Substitutions in an antibody Fv directed at a TUG ubiquitin-like domain-containing protein from Onchocercidae

Target sequence: MNSVTVICPNSRRCVVKVTPSTQLRKILEEACLKQGFDISTHHLKHQNHTLDLALPFRLTGLPNNATVEMVQSTNVVGGVPVQIHIALQVCL

Starting Fv sequence: VH: EVKLQQSGAELVKPGASVKLSCTASGFTLTDPYLHWVKQRPGQGLEWIGRIDPGNGNAKYDPKFQGKATITVDMYSNIAYLRLTSLTSEDTAVYYCGRPDSDSYSILWGAGTTVTVSS VL: DIELTQSPSSVPVTLGESVSISCRSSTSPYNPYYLTVNYWFLQRPGQSPQLLIYYDTNRASGVSDRFSGSGSGTDFTLRISRVEAGDFGVYYCLQQYGGLATFGSGTKLEIK

This is the structural model for those sequences.
């Protein structure tokens, strides 16, 4: 089966099994649950592009066995400004 | 046995401060976050805030900024909630709780009743 | 400044009936930088709250499949099939966003 590897902020890797219909949100959910990160303050990136968590895997253009990064939400330069505290080490 | 044990009931005067404790037994407060929740008599639940025991950083609902302070003592394995400038609005049961990702559930304390009375 | 509107405030139910409880949030629509996630709790009289549903739709450990969560973001619903005596109490939704959390006002499920 296909999988996606998530590189977490603590540099640990989380391998998530996927199907073509798996929403990217589910990948983030599993990584946050396994590694203790707060899903409400993290998102996924691939090659410096933020991934749309609503998309199914097949529509993302990600290769099979892709590696993605889990990143803490930060200030965004450009059209989507977001304020973030350095101390956002948040899990639930 | 894994549990969160909360300190006993408090009867306090308006204007005073109180410090409630939540002691972890059977595990160490190292992760994940520990939360505090308020419930006034006959009223709903209110989220006060949470603390990361590993670095001591806390976040609060804006309503509790300046009212509540959450701390943790990793040596004694106790989390604390300090409430200041008490009024009748602070009369409530206060719960501590932490997520348990292994069981996909929440471990709660039994609650501490604070009564603010002249 | 997030508000979480829960309805109904109470609902009388006959054992064996199904019931739905809804929450609506004043938060912004979904975006890919951060999620708003929702939870459901049951509080029985004199007890601490019990987690039923986390991350919008996932049942907590030991929770009957008679409970199901649906929806996401600003609108989400808890459905209880075939209500049993142990289901009576007050139900709370909770929304987590940006590391903060807010409870709904509560829905009392009581015997008709």
């Amino acid at each position: 089966m296909n999988s996606v590897t998530v590189i977490c902020p603590n540099s640990r890797r989380c391998v998530v099994k996927v199907t073509p219909s798996t929403q990217l949100r589910k990948i983030l959910e599993e990584a946050c649950l396994k590694q203790g990160f707060d899903i409400s303050t993290h998102h996924l990136k691939h090659q410096n592009h933020t991934l749309d968590l609503a998309l199914p895997f097949r529509l993302t253009g990600l290769p099979n066995n892709a590696t993605v990064e889990m990143v803490q939400s930060t200030n965004v330069v450009g059209g989507v400004p977001v304020q973030i505290h350095i101390a956002l080490q948040v899990c639930l | 046995e894994v549990k969160l044990q909360q300190s006993g009931a408090e009867l306090v005067k308006p204007g005073a401060s109180v410090k409630l404790s939540c002691t972890a037994s059977g595990f160490t407060l190292t992760d994940p976050y520990l939360h505090w929740v308020k419930q006034r008599p006959g009223q709903g639940l209110e989220w006060i805030g949470r603390i990361d025991p590993g670095n001591g950083n806390a976040k609060y609902d804006p309503k509790f900024q300046g009212k509540a302070t959450i701390t943790v003592d990793m040596y004694s394995n106790i989390a604390y909630l300090r409430l200041t400038s008490l009024t009748s609005e602070d009369t409530a049961v206060y719960y501590c709780g932490r997520p348990d990702s292994d069981s996909y559930s929440i471990l709660w304390g039994a609650g501490t009743t604070v009564t603010v009375s002249s | 400044d997030i508000e979480l509107t829960q309805s109904p405030s109470s609902v009388p139910v006959t054992l064996g009936e199904s019931v739905s409880i809804s929450c609506r949030s004043s938060t912004s629509p979904y975006n890919p930088y951060y999620l708003t996630v929702n939870y459901w709790f049951l509080q029985r009289p004199g007890q601490s709250p019990q987690l039923l549903i986390y991350y919008d739709t996932n049942r907590a450990s030991g929770v009957s499949d008679r409970f199901s969560g649906s929806g996401s973001g600003t609108d989400f619903t808890l459905r209880i099939s075939r209500v049993e005596a142990g289901d009576f109490g007050v139900y709370y939704c909770l929304q987590q966003y940006g590391g903060l959390a807010t409870f709904g006002s509560g829905t009392k499920l009581e015997i008709k």

The site comprises a helical stretch from Arg25 to Gln35, the following loop through Asp38, Ile39 and Ser40, a second loop from Thr50 to Ala54, and neighbours such as His43 and Ser73. Target residues carry no prefix, whereas H: and L: mark the antibody's heavy and light chains, each numbered sequentially. All structures and effects come from computational prediction and may differ from real binding.

At the start, H:Arg50 pairs with Asp38 and L:Asp56 with Arg25, while several tyrosines and aliphatic residues cover Leu33, Ile39 and Leu53. Each round is compared with the parent sequence, the best design up to that point.

Round 1. Together, H:p.Arg50Gln and L:p.Leu35Trp are predicted to weaken binding. In CDR-H2, neutral glutamine gives up the salt bridge to Asp38 and only grazes it. In CDR-L1, tryptophan keeps leucine's packing on Arg25, Ile39 and Leu53, adds Leu28 and Ser40, and forms backbone hydrogen bonds. The lost charge pair may outweigh these gains, although the bulky ring could also disturb the fit.

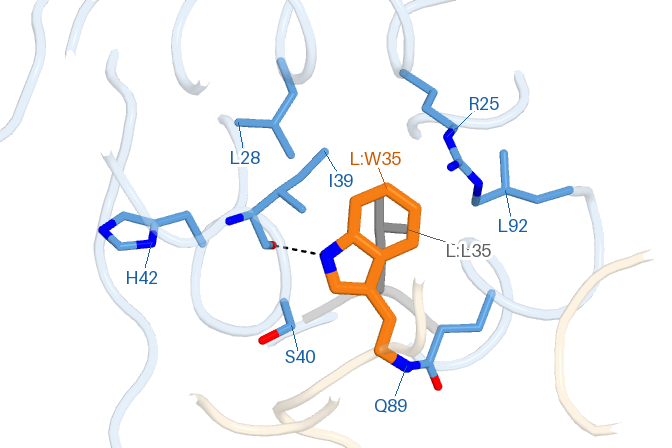
L:p.Leu35Trp near Arg25, Leu28, Ile39 and Ser40, with the old side chain in gray, the new one in orange and target residues in blue. The close-ups each come from a single predicted structure, whose polar contacts are dashed; only those that persist from model to model count as bonds in the text.

Round 2. With H:p.Asp52Glu and L:p.Leu35Gln, predicted affinity falls. Neither acid at H:52, in CDR-H2, holds a steady contact. L:Gln35 still lies on Ile39 and Leu53 but hydrogen-bonds to Arg25 instead of packing on it, and the L:Tyr55 backbone loses its bond to that arginine. A polar amide is plausibly a poorer cover than leucine for this hydrophobic patch.

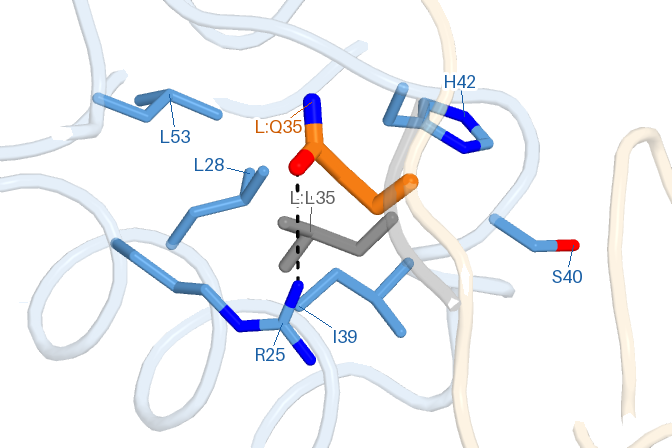
L:p.Leu35Gln beside Arg25, Ile39 and Leu53.

Round 3. The variant combining H:p.Asp52Glu with L:p.Leu35Tyr is predicted to bind worse. H:Glu52 merely brushes Gln72. L:Tyr35 packs on Arg25 alone, leaving Ile39 and Leu53, and L:Tyr55 again loses its bond to Arg25. The rigid ring seems to fit less well than branched leucine, though the heavy-chain substitution may share the cost.

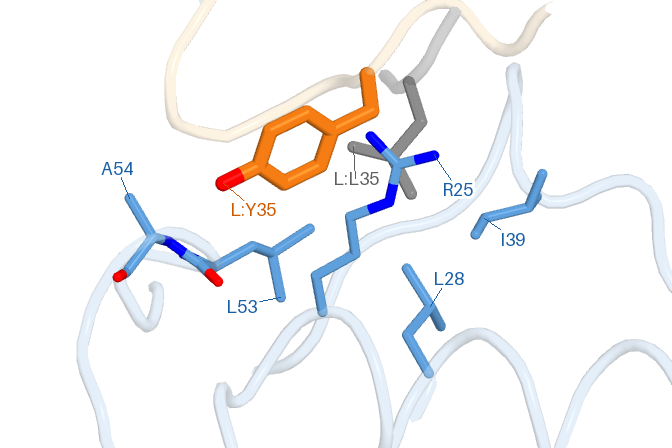
L:p.Leu35Tyr with Arg25, Ile39 and Leu53.

Round 4. H:p.Arg50Met, H:p.Tyr104Thr and L:p.Tyr33His are predicted to weaken binding greatly. In the parent sequence these positions supply the Asp38 salt bridge, CDR-H3 packing on Leu33, and CDR-L1 contacts with His43, Ser73 and Val80. The variant cannot be placed reliably, so its contacts are unknown. Removing a charge and shrinking two aromatic side chains at once may leave too little to anchor it.

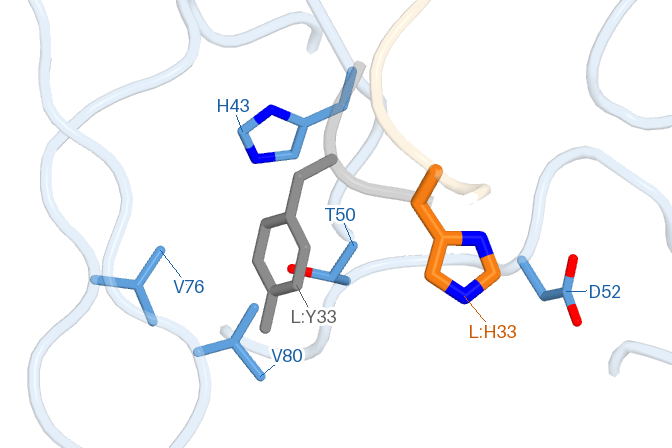
L:p.Tyr33His near His43, Thr50, Asp52 and Val80, with the variant laid onto the parent's pose.

Round 5. Predicted affinity falls sharply with H:p.Tyr33Phe and L:p.Asp56Tyr. H:Tyr33, in CDR-H1, has no stable contact in the parent sequence, whereas L:Asp56, in CDR-L2, forms a salt bridge with Arg25. No trustworthy pose emerges. Loss of that charge pair is the likelier cause, since tyrosine cannot replace a carboxylate.

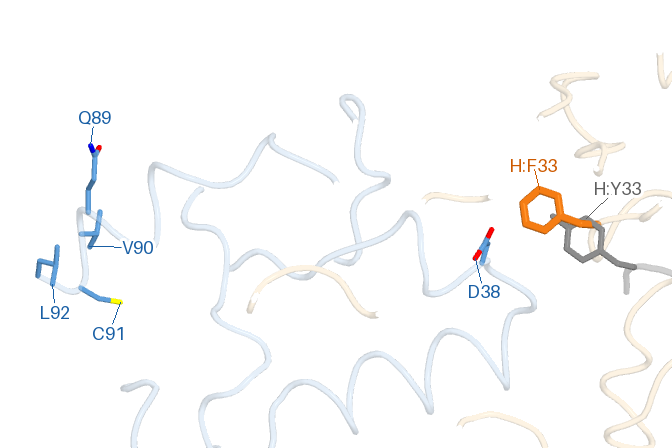
H:p.Tyr33Phe with Asp38 and Gln89 to Leu92.

Round 6. The pair H:p.Arg50Gln and L:p.Tyr34Lys is predicted to bind worse. In CDR-L1, lysine packs on Ser73 and Val76, where tyrosine makes only glancing contacts. H:Gln50 again forfeits the Asp38 salt bridge. This shared feature with round 1 suggests that Asp38 needs a positive partner. The starting Fv remains the parent sequence.

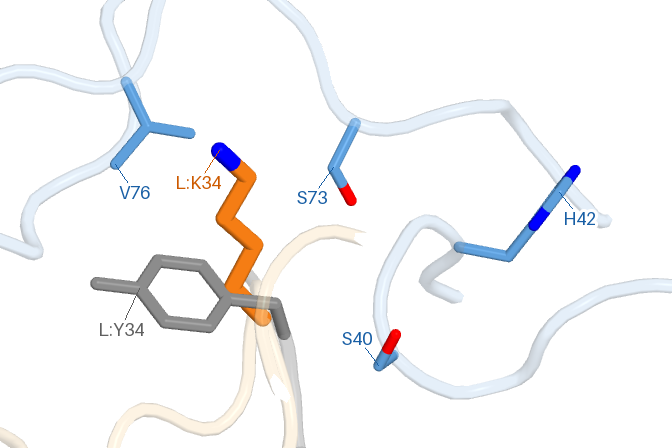
L:p.Tyr34Lys near Ser40, His42, Ser73 and Val76.

Round 7. H:p.Asn57Gln and L:p.Pro32Thr are predicted to strengthen binding. H:57, in CDR-H2, has no steady contact before or after. In CDR-L1, proline only skims His43 and Thr50, but threonine hydrogen-bonds to Asp52, pairs backbone to backbone with Leu53 and packs on Ala54. Neighbouring L:Tyr33 gains Leu51 and Asp52. Threonine offers a hydroxyl and a backbone NH, both absent from proline, which probably helps the two loops meet. Both substitutions enter the parent sequence.

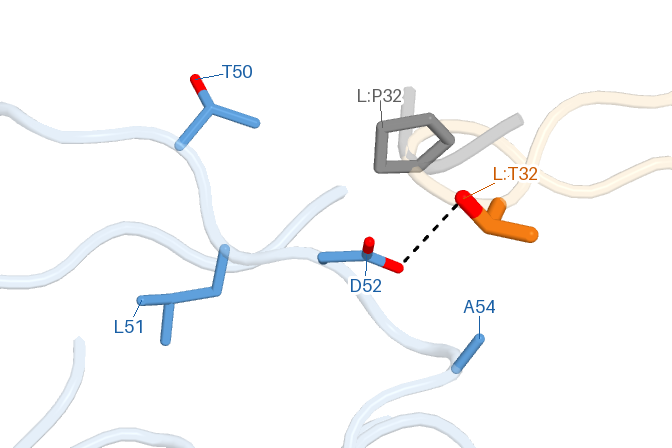
L:p.Pro32Thr beside Thr50, Leu51, Asp52 and Ala54.

Round 8. With L:p.Asn58Lys and L:p.Gly98Leu, predicted affinity falls. In CDR-L2, asparagine hydrogen-bonds to both Lys26 and Glu29. Lysine forms a salt bridge with Glu29 but sits close to the like charge of Lys26, so a neutral amide may suit this mixed pair better. L:Leu98, in CDR-L3, simply retains glycine's backbone bonds to Ser40. Elsewhere, L:Thr32 loses its Asp52 bond and Ala54 packing, and L:Tyr55 its bond to Arg25.

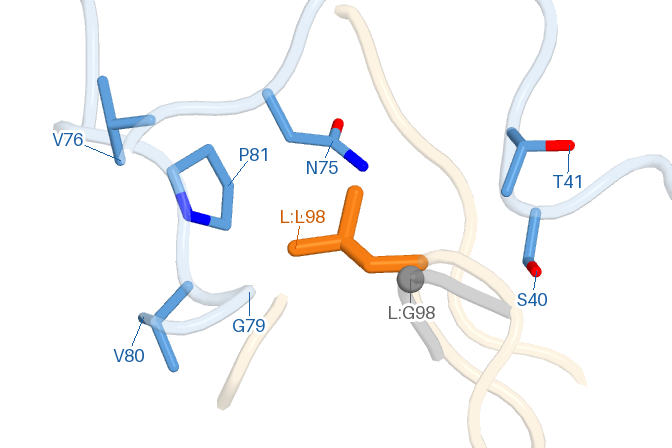
L:p.Gly98Leu near Ser40, Thr41 and Val76.

Round 9. The variant carrying H:p.Lys59Ala, H:p.Ser103Arg and L:p.Tyr97Met is predicted to bind better. H:Ala59, in CDR-H2, drops a marginal contact with Thr41, and L:97, in CDR-L3, stays at the fringe of Ser40. In CDR-H3, serine has no steady partner, whereas arginine reaches the Leu33 backbone and packs on Lys34. Backbone carbonyls near a helix end are good acceptors for its guanidinium group. H:Asp31 also gains a salt bridge with Arg12, so the benefit may have several sources. All three substitutions are carried forward.

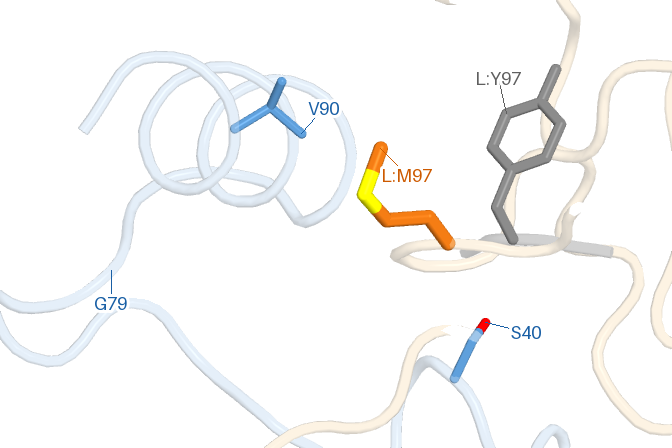
L:p.Tyr97Met with Ser40, Gly79 and Val90.

Round 10. Predicted affinity rises with H:p.Asp52Asn and H:p.Tyr104Arg. H:52 remains without a lasting contact. H:104 exchanges packing on Leu33 for a salt bridge with Glu30, and H:Arg103 gains a hydrogen bond to the Lys34 backbone and packing on Gly36. The charge pair may be worth more than the ring, especially as light-chain tyrosines still cover Leu33. This variant becomes the parent sequence.

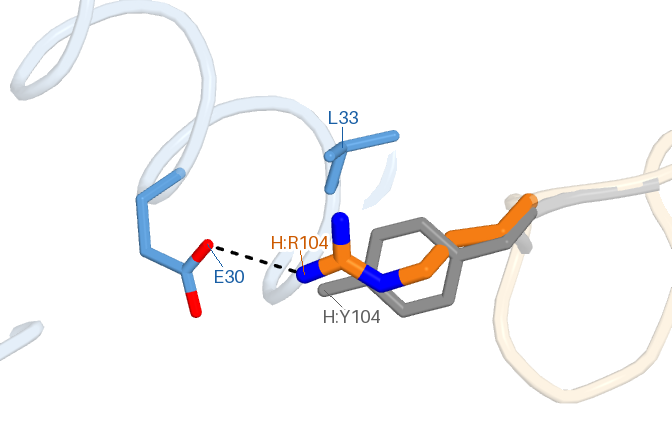
H:p.Tyr104Arg beside Glu30 and Leu33.

Round 11. The reversions H:p.Arg103Ser and H:p.Arg104Tyr are predicted to weaken binding. Neither restored residue holds on to the target, so the Glu30 salt bridge and the bonds to the Leu33 and Lys34 backbone disappear. Because nothing else is substituted, the result supports the two arginines as a pair, without dividing the credit between them.

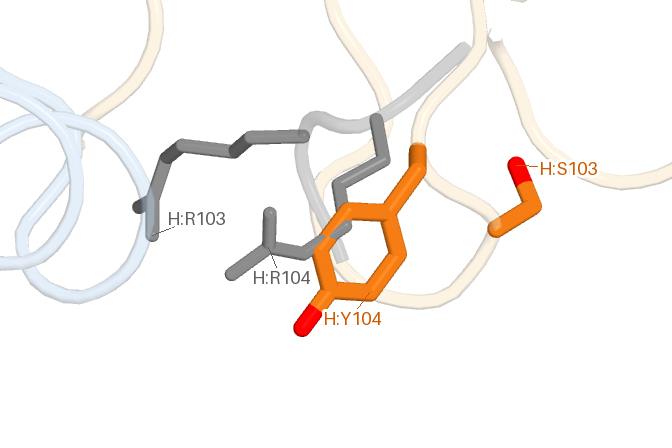
H:p.Arg103Ser and H:p.Arg104Tyr, with the parent laid onto the new pose and no target residue close enough to draw.

Round 12. With H:p.Arg103Ser and L:p.Thr32Lys, the Fv is predicted to bind much worse. H:Ser103 keeps the Leu33 contacts but lacks arginine's reach to Lys34 and Gly36. L:Lys32 retains the Leu53 backbone bond and turns the Asp52 hydrogen bond into a salt bridge, but loses Ala54. An exposed charge pair may not compensate for threonine's compact fit, although these modest changes do not fully explain so large a drop.

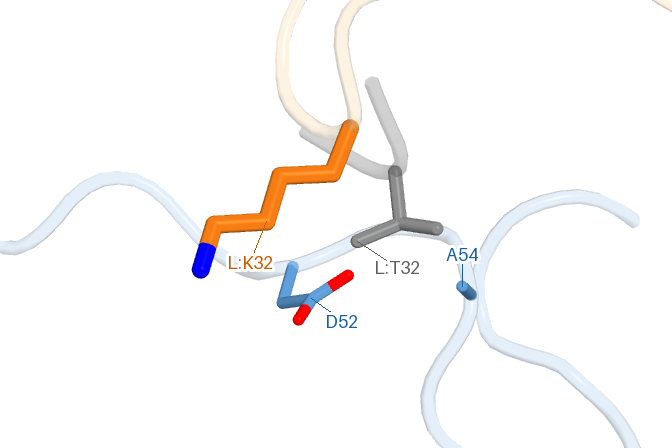
L:p.Thr32Lys beside Asp52 and Ala54.

Round 13. L:p.Asn31Ile and L:p.Leu35Gln lower predicted affinity markedly. L:31, in CDR-L1, has no steady contact as either residue. L:Gln35 stays on Ile39 and Leu53 but leaves Arg25, and L:Thr32 loses its hold on Asp52, Leu53 and Ala54. Either substitution could unsettle the loop, and the result agrees with round 2 in disfavouring glutamine at L:35.

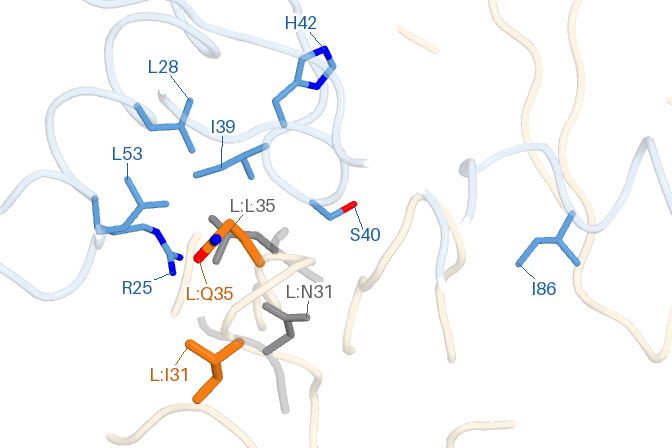
L:p.Leu35Gln and L:p.Asn31Ile with Arg25, Ile39, Leu53 and Ile86.

Round 14. L:p.Asn31Met and L:p.Tyr55Phe are predicted to weaken binding substantially. In CDR-L2, phenylalanine preserves tyrosine's backbone bond to Arg25 and packing on Glu29, Leu33 and Ile39. L:Met31 makes only a faint new contact with Ile86, yet L:Thr32 again detaches. Taken with round 13, this suggests that L:Asn31 supports the loop's shape, although a role for the tyrosine hydroxyl is not excluded.

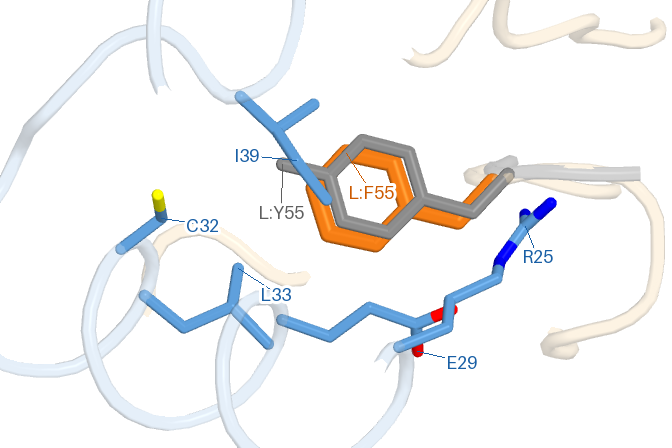
L:p.Tyr55Phe among Arg25, Glu29, Leu33 and Ile39.

Round 15. Predicted affinity falls steeply with H:p.Ala58Val, L:p.Ser28Asp and L:p.Tyr30Glu. None of these positions, one in CDR-H2 and two in CDR-L1, contacts the target steadily before or after, so direct contacts offer no explanation. L:Thr32 nonetheless loses all three partners. The two added acids might reshape CDR-L1 or be repelled by Asp52.

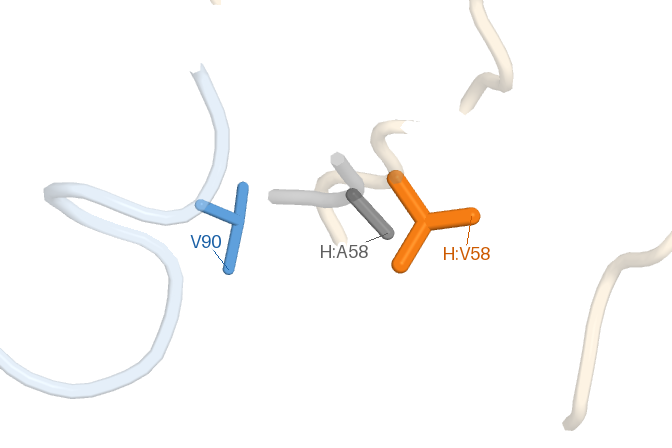
H:p.Ala58Val with Val90.

Round 16. The combination of H:p.Arg50Lys, L:p.Gly99Pro and L:p.Leu100Pro is predicted to bind far worse. Lysine keeps the Asp38 salt bridge but not arginine's packing there. In CDR-L3, L:Pro99 trades a backbone bond to Ser40 for packing on Thr41, and L:Pro100 loses leucine's contact with His85. Consecutive prolines restrict the backbone and lack NH donors, which may alter how the Fv sits. L:Thr32 also comes away from its partners.

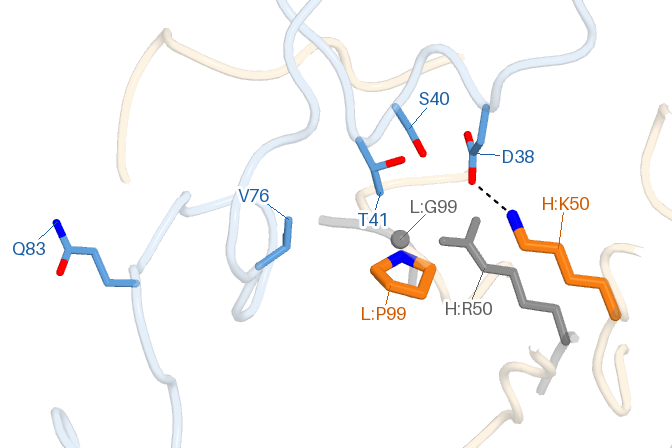
L:p.Gly99Pro and H:p.Arg50Lys near Asp38, Ser40 and Thr41.

Round 17. L:p.Leu35Phe and L:p.Val37Tyr bring a large fall in predicted affinity. L:Phe35 retains only Leu53, while L:Tyr37 extends valine's Ile39 contact to Arg25 and Ser40. The L:Thr32 contacts are lost as well. Two rings in place of compact aliphatic side chains probably crowd CDR-L1 against the target. The parent sequence is unchanged.

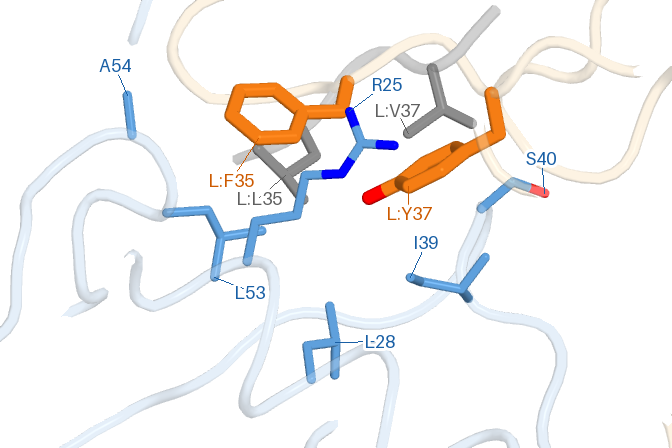
L:p.Leu35Phe and L:p.Val37Tyr with Arg25, Ile39, Ser40 and Leu53.

The best design is that of round 10. It carries H:p.Asp52Asn, H:p.Asn57Gln, H:p.Lys59Ala, H:p.Ser103Arg, H:p.Tyr104Arg, L:p.Pro32Thr and L:p.Tyr97Met. Its interface is modelled with confidence, and it is predicted to bind far better than the starting Fv.

Final Fv sequence: VH: EVKLQQSGAELVKPGASVKLSCTASGFTLTDPYLHWVKQRPGQGLEWIGRINPGNGQAAYDPKFQGKATITVDMYSNIAYLRLTSLTSEDTAVYYCGRPDSDRRSILWGAGTTVTVSS VL: DIELTQSPSSVPVTLGESVSISCRSSTSPYNTYYLTVNYWFLQRPGQSPQLLIYYDTNRASGVSDRFSGSGSGTDFTLRISRVEAGDFGVYYCLQQMGGLATFGSGTKLEIK

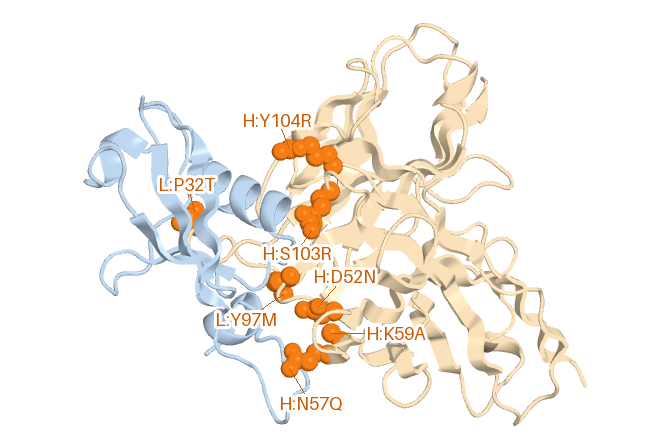
The final complex, with the target in pale blue, the binder in pale orange and side chains that differ from the start as orange spheres.

For this target, the predictions favour complementary charges around a hydrophobic patch: arginine at H:50 for Asp38, arginine at H:104 for Glu30, and aspartate at L:56 for Arg25. A further arginine at H:103 reaches the backbone of Leu33 and Lys34, while neutral asparagine at L:58 serves both Lys26 and Glu29. The patch itself, Leu33, Ile39 and Leu53, is best covered by the aromatic L:Tyr54 and L:Tyr55 and the compact L:Leu35 and L:Val37. The loop from Asp52 to Ala54 suits a small hydrogen-bonding residue, threonine, at L:32, and Ser40 takes backbone bonds from the glycines at L:98 and L:99.

Although every round changes several residues, the predictions argue against neutralizing H:50 or L:56, placing aromatic or polar side chains at L:35, and putting prolines in CDR-L3. They also disfavour hydrophobic residues at L:31 and acids at L:28 and L:30, positions that make little contact but may help hold L:Thr32 against the target.